The target is the bacterial chaperone NapD.

Target sequence: MPISGLVITFASQVEEHSAAIESLHEVPEIEIGNASGSKLAIVVDSADKRRDQQIWNMVRELPGVIDLAVAMVAFDEDNETAERESIRNLE

Starting nanobody, numbered sequentially along the chain: QVQLQESGGGLVQPGGSLRLSCAASGFTSGPLLMYWVRQAPGEGREWVSVIRVRAGRTYYADSVKGRFTIARDNVKNTLYLLMDSLKSDDTAVYYCAALTVSEEDFQWRDHWGQGTQVTVSS

Predicted complex (target, then binder):
């Protein structure tokens, strides 16, 4: 199943968006990573593409979020050759 | 600097068991994921198992489900792969890997060990 590395961009510093951060902590598929300025890294692992989309939509709707971007995708089960190359290119 | 050191590989008969270990050090912020990847002769690298470090959730490739177990000791900073019911198809070099995001430059980085050989042969 795919595991996605995403970057959330907030309208201001991440530390100013505690309500949104608390909401992210409530989603079992989300692992919260490091922050830098207005940007927050998260990992999302979802059971299927519909759950992926539900999570991405929820994140985009959180207060203060102005962008959500894909930084990397790993372990894509639909393309074994691309997945192997993605693993080598994750550096 | 991040260092990953695998150990525990070796020669084993079909149906046998091994435990791989990966000692991890040098993280300034903890990894988001840790995982095992294997590469058989003449093939590309194939992911084997993943653990989400903070959540503790685990994932397995279909080829190893029910036979392999990934586990992490947070105190010792050590990742394990417990391999049971080994088959000849499991013969490969097994690599430990970790995914981090740097606070300083916000770069996603993948860290790899040197690998440990597992050979399953009668």
């Amino acid at each position: 199943m795919p595991i996605s590395g995403l970057v959330i961009t907030f309208a201001s510093q991440v530390e100013e968006h505690s309500a949104a951060i608390e909401s992210l902590h409530e989603v079992p598929e989300i692992e919260i990573g490091n922050a830098s300025g207005s940007k927050l890294a998260i990992v999302v692992d979802s059971a299927d593409k519909r759950r992926d989309q539900q999570i991405w939509n929820m994140v985009r709707e959180l207060p203060g979020v102005i962008d959500l971007a894909v930084a990397m995708v790993a372990f894509d089960e639909d393309n074994e050759t691309a997945e192997r190359e993605s693993i080598r290119n994750l550096e | 600097q991040v260092q990953l050191q695998e150990s525990g590989g070796g020669l084993v008969q079909p149906g046998g068991s091994l435990r791989l270990s990966c000692a991890a050090s040098g993280f300034t912020s903890g990894p988001l994921l840790m995982y095992w990847v294997r590469q058989a002769p003449g093939e590309g690298r194939e992911w084997v198992s993943v653990i989400r470090v903070r959540a503790g959730r685990t994932y397995y490739a279909d080829s190893v489900k029910g036979r392999f177990t990934i586990a992490r000791d947070n105190v010792k900073n050590t990742l394990y792969l417990l391999m049971d019911s080994l088959k000849s198809d499991d013969t490969a070099v097994y690599y430990c890997a970790a995914l981090t995001v740097s606070e300083e430059d916000f770069q996603w980085r993948d860290h790899w060990g040197q690998g440990t050989q597992v050979t399953v042969s009668s």

All structures are computer models, and the effects on binding are predicted from them rather than measured.

The first design changes binder Leu32 to Val in CDR1 and Arg52 to Gly in CDR2. Leu32 rests on target Gly33 and Val43, while Arg52 forms salt bridges with target Glu31 and Asp45. The pair is predicted to be deleterious, so the starting nanobody remains the baseline. No reliable pose emerges, although the loss of charge pairing is a plausible cause.

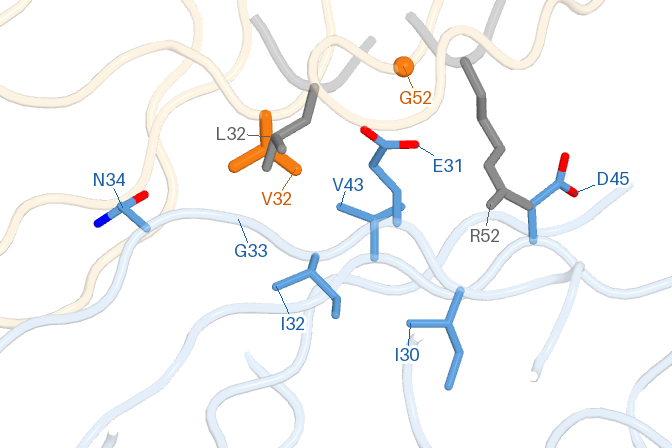
Leu32 to Val and Arg52 to Gly near target Glu31, Val43 and Asp45, with old side chains gray, new ones orange and target residues blue. Dashes in these pictures mark polar contacts in a single prediction; the text counts only contacts that most of the models share.

In CDR3, Leu99 to Asn and Val101 to Ile replace residues touching target Met72 and Ala41, respectively. Predicted binding is essentially unchanged, and neither mutation is kept. Asn99 makes no stable contact and Ile101 adds target Asn34, so the effects may be small or offsetting.

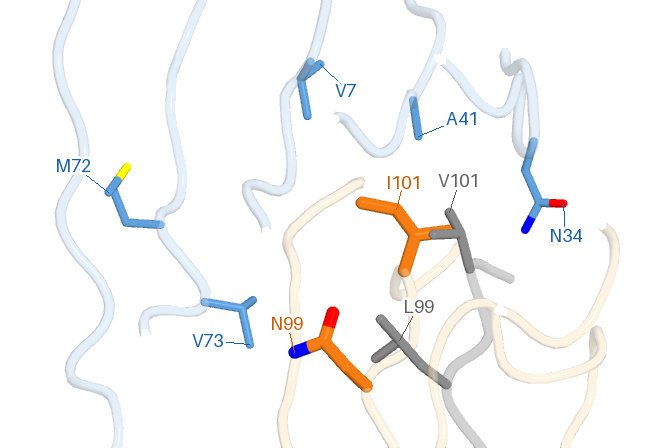
Leu99 to Asn and Val101 to Ile near target Asn34, Ala41 and Met72.

Ser29 to Phe alters a CDR1 residue that only grazes target Asn34. The mutation is expected to enhance affinity and enters the baseline. Phe29 packs against that asparagine, and in the shifted pose binder Trp108 hydrogen bonds to the backbone of target Gly5. Either change could contribute.

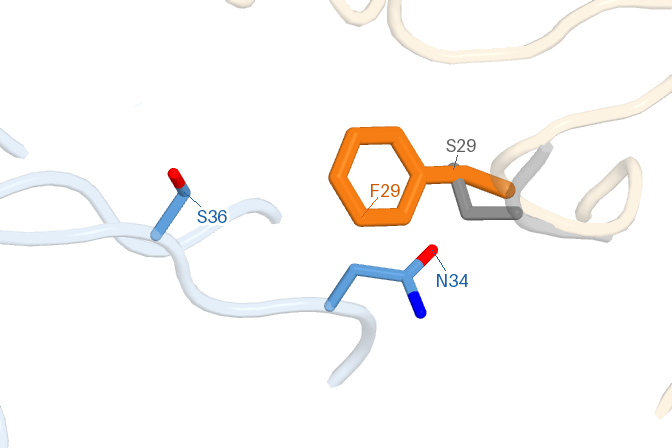
Ser29 to Phe near target Asn34 and Ser36, with the old binder overlaid on the new pose.

Arg52 to Lys exchanges the residue that bridges target Glu31 and Asp45. It is predicted to be neutral, and arginine stays. Lysine preserves both salt bridges, suggesting that positive charge matters more here than side-chain shape.

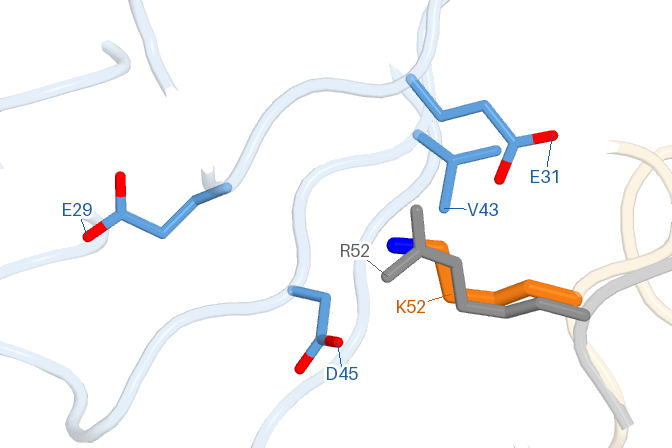
Arg52 to Lys beside target Glu31 and Asp45.

Arg57 to His affects a CDR2 residue that currently just brushes target Asp45. The design ranks level with the baseline and is set aside. His57 has no persistent contact, but there was probably little to lose.

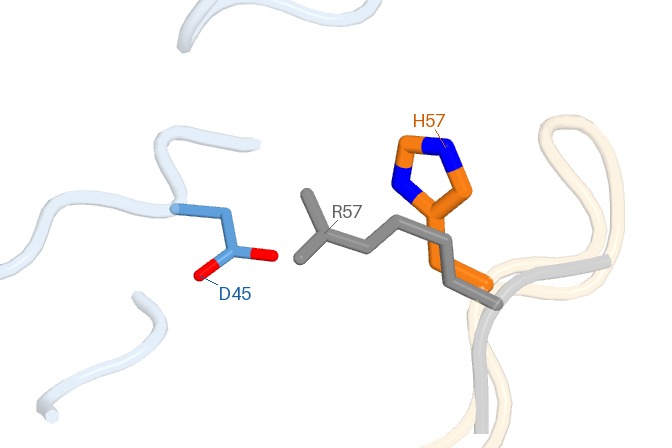
Arg57 to His near target Asp45.

Leu32 to Tyr is paired with Asp110 to Glu in CDR3. Leu32 lies on target Gly33 and Val43, whereas Asp110 has no steady partner. The pair is computed to be strongly favorable, and both are carried forward. Tyr32 retains the packing and adds hydrogen bonds to the backbone and side chain of target Asn34, while Glu110 only skims target Arg84. Tyrosine's combination of ring and hydroxyl is the likelier explanation, though it is not isolated.

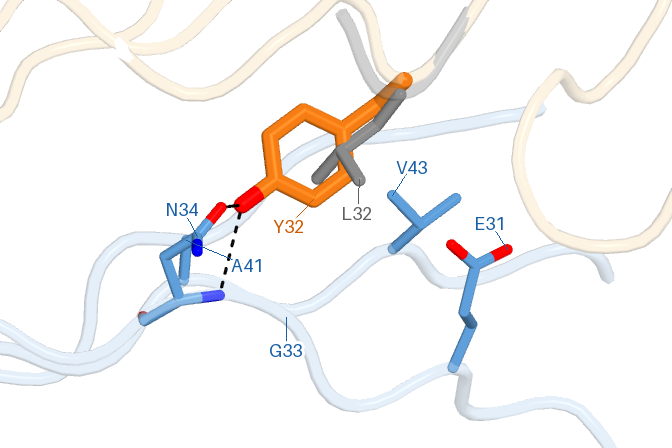
Leu32 to Tyr among target Gly33, Asn34 and Val43.

Phe29 to Asp and Phe106 to Asp replace two aromatic rings. Phe29 contacts target Asn34, and Phe106 in CDR3 nestles among target Val7, Asn34, Ala35, Ser36, Lys39, Leu40 and Ala41. Predicted binding is sharply reduced, and both rings stay. Asp29 scarcely reaches the target, and Asp106 offers only a hydrogen bond to target Ser36. Small, charged side chains probably cannot replace such extensive packing.

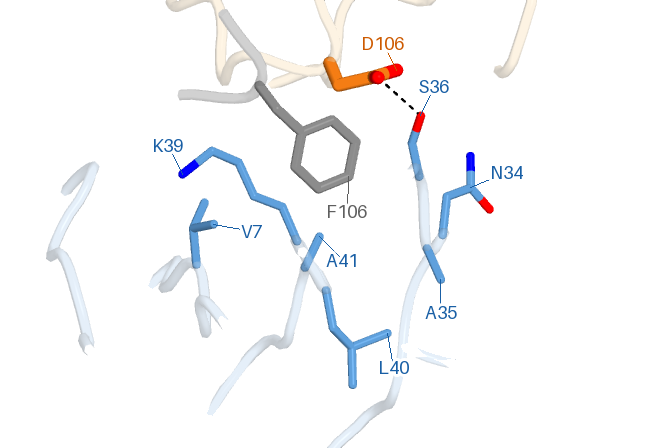
Phe106 to Asp among target Val7, Ser36, Lys39 and Ala41.

Leu33 to Ile in CDR1 accompanies Arg54 to Lys in CDR2. Leu33 touches target Ile3, while Arg54 lies against target Glu31 and hydrogen bonds to target Asn34. The design ranks higher and becomes the baseline. Both positions keep their packing, but Lys54 bonds to the backbone of target Ile32 instead. Binder Gly30, Glu46 and Arg57 gain polar contacts with target Asn34, Asn79 and Asp45, respectively. The benefit may lie in this wider adjustment and cannot be assigned to either mutation.

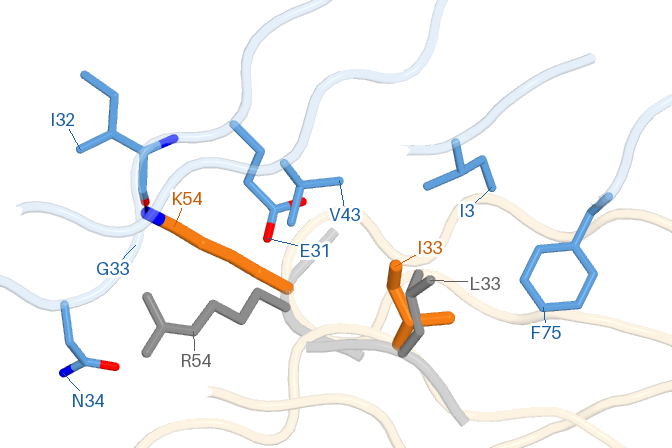
Leu33 to Ile and Arg54 to Lys near target Ile3, Glu31 and Ile32.

Tyr35 to Thr in CDR1 is combined with Arg52 to Lys. Tyr35 leans on target Phe75, and Arg52 pairs with target Glu31 and Asp45. The combination is expected to reduce affinity and is dropped. Both positions keep their partners, but the pose moves, breaking polar links to target Asn79 and Arg84. Since Lys52 alone appeared neutral on an earlier baseline, the smaller Thr35 is the more probable cause.

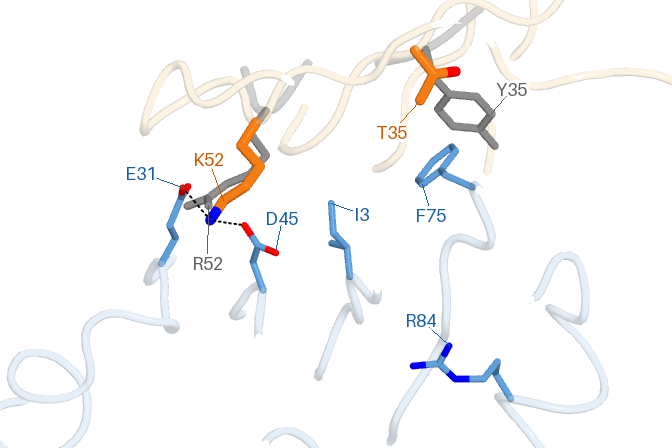
Tyr35 to Thr and Arg52 to Lys near target Glu31, Asp45 and Phe75.

Lys54 to Arg comes with Trp108 to Leu in CDR3. Lys54 contacts target Glu31 and Ile32, while Trp108 covers target Gly5, Val43 and Ala71 and hydrogen bonds to the backbone of target Leu6. The design is computed to be unfavorable and is not retained. Arg54 keeps lysine's contacts and adds target Asn34. Leu108 still packs against the target strands but lacks the backbone bond, which may contribute to the decline.

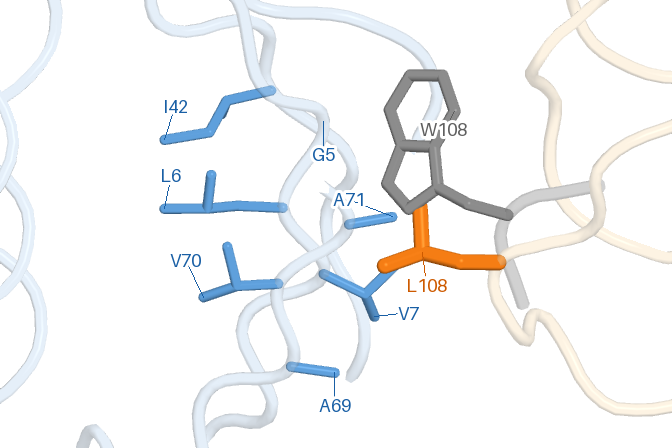
Trp108 to Leu against target Gly5, Leu6, Val7 and Ala71.

Tyr32 to Leu is joined by Ala55 to Pro in CDR2. Tyr32 sits on target Gly33, Ala41 and Val43 and hydrogen bonds to target Asn34, whereas Ala55 hardly meets target Glu31. The design ranks far lower, leaving the baseline in place. Leu32 retains only target Val43, and Pro55 remains peripheral. The lost tyrosine contacts could explain this, although proline may also strain its loop.

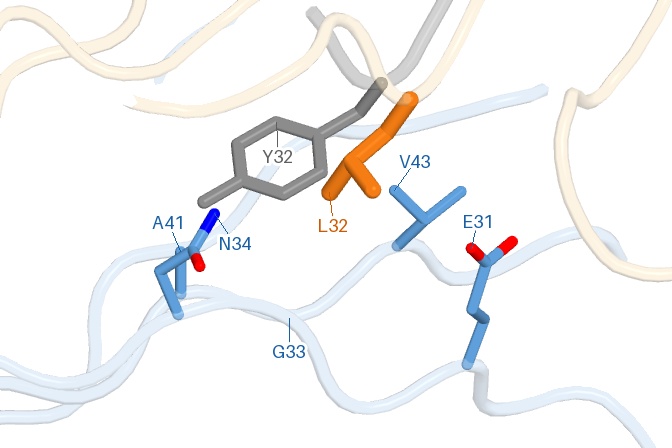
Tyr32 to Leu near target Gly33, Asn34, Ala41 and Val43.

Tyr32 to Met and Trp108 to Phe change the residues hydrogen bonded to target Asn34 and Leu6, respectively. Together they are predicted to be strongly deleterious, and neither is adopted. Both replacements pack broadly but make neither set of bonds, suggesting that hydrophobic contact alone is insufficient.

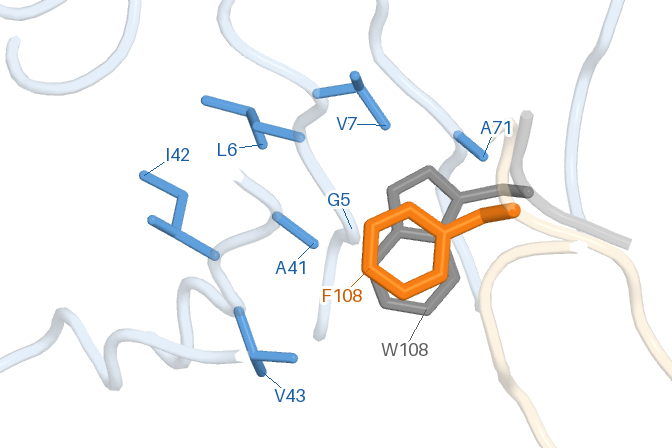
Trp108 to Phe near target Gly5, Leu6, Val7 and Ala41.

Val101 to Trp enlarges a side chain resting on target Ala41. Predicted binding is greatly reduced, so valine stays. Trp101 additionally reaches target Val7 and Asn34, but the pose shifts and binder Gly30 and Glu46 lose their hydrogen bonds to the target. The site seems to accept isoleucine, whereas the bulky indole probably displaces other contacts.

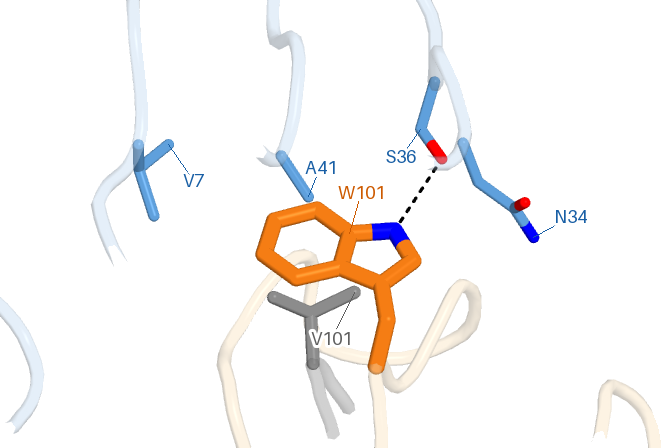
Val101 to Trp near target Val7, Asn34 and Ala41.

Arg57 to Thr replaces a residue that now forms a salt bridge with target Asp45. The mutation is predicted to be neutral and is not kept. Thr57 makes only glancing contact, while binder Tyr59 gains packing against the aspartate. This bridge appears dispensable, perhaps because binder Arg52 already pairs with the same charge.

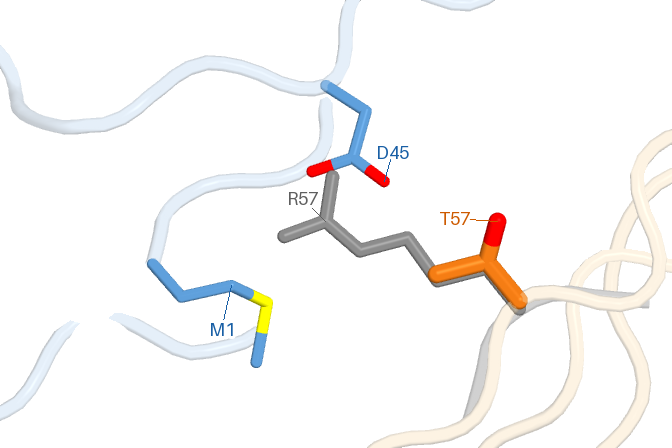
Arg57 to Thr near target Met1 and Asp45.

Trp108 to Ile exchanges the indole that lies across target Gly5, Val43 and Ala71, at a position bonded to the backbone of target Leu6. It is expected to reduce affinity, and tryptophan remains. Ile108 touches target Leu6, Val7, Val70 and Ala71 without a hydrogen bond. As with leucine, an aliphatic side chain seems a poor substitute for a broad ring bearing a hydrogen bond donor.

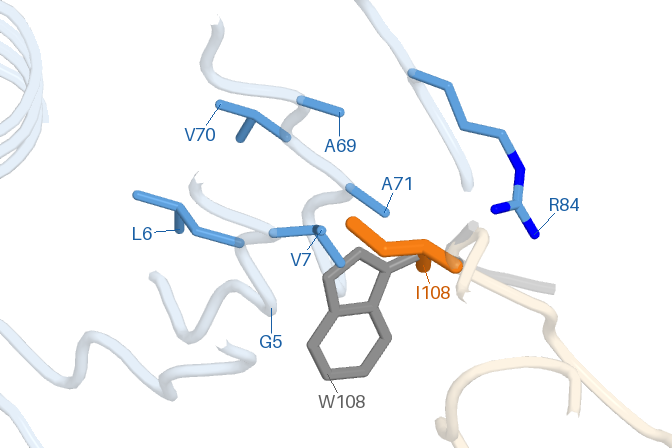
Trp108 to Ile against target Leu6, Val7, Val70 and Ala71.

Tyr35 to Trp and Arg57 to Trp alter the partners of target Phe75 and Asp45, respectively. The pair is computed to be unfavorable and is discarded. Trp35 keeps its partner, Trp57 finds no stable one, and binder Gly30 and Glu46 lose their bonds to the target. Similar losses accompanied the neutral Thr57 design, so the contacts do not explain this outcome.

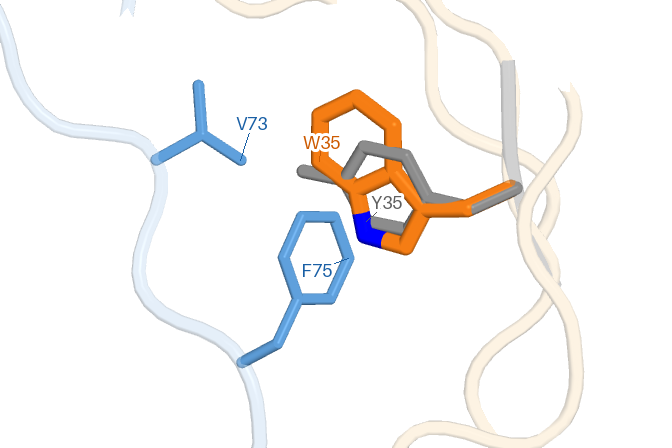
Tyr35 to Trp near target Val73 and Phe75, with the old binder overlaid on the new pose.

Tyr32 to Leu and Trp108 to Phe again replace the hydrogen bonding partners of target Asn34 and Leu6. The design ranks much lower, and the baseline stands. Leu32 touches only target Val43, while Phe108 lies on target Gly5, Leu6, Val7 and Ala71 without the backbone bond. Every design that removes Tyr32 falls steeply, which suggests it is important, although each carries a second mutation.

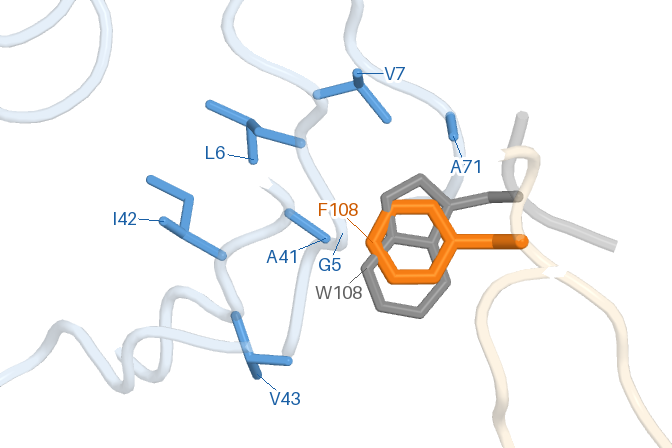
Trp108 to Phe against target Gly5, Leu6, Val7 and Ala71.

The best design overall carries Ser29 to Phe, Leu32 to Tyr, Leu33 to Ile, Arg54 to Lys and Asp110 to Glu. It ranks far higher than the starting nanobody, and its interface is modelled with confidence.

Its sequence is: QVQLQESGGGLVQPGGSLRLSCAASGFTFGPYIMYWVRQAPGEGREWVSVIRVKAGRTYYADSVKGRFTIARDNVKNTLYLLMDSLKSDDTAVYYCAALTVSEEDFQWREHWGQGTQVTVSS

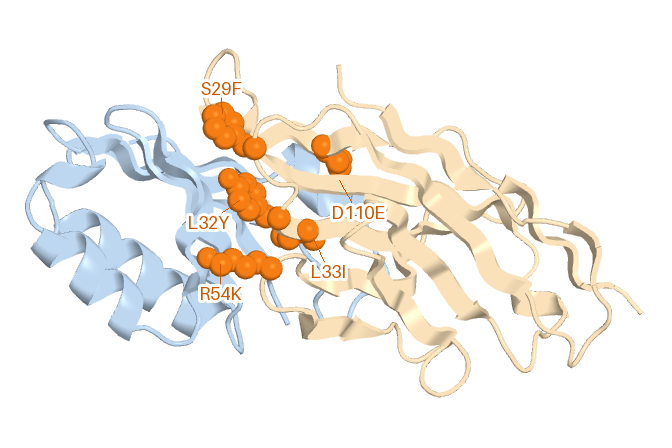
The final complex, with the target pale blue, the binder pale orange and side chains that differ from the start as orange spheres.

Against NapD, the predictions favor aromatic side chains on the target strands, supported by hydrogen bonds. Binder Phe29 and Tyr32 engage target Asn34, binder Phe106 covers the patch around target Val7 and Ala41, and binder Trp108 combines packing with a bond to the backbone of target Leu6. Binder Tyr35, Trp47 and Val50 gather around target Phe75.

The predictions also favor a positive charge at binder position 52, either arginine or lysine, facing target Glu31 and Asp45. Binder Ile33 and Lys54 are favored as a pair, while position 57 tolerates histidine or threonine. Changes to avoid are a bulky residue at binder position 101 and an aliphatic one at 108. On the less direct evidence of paired mutations, the predictions also disfavor replacing Tyr32 or Tyr35, or putting acids in place of Phe29 and Phe106.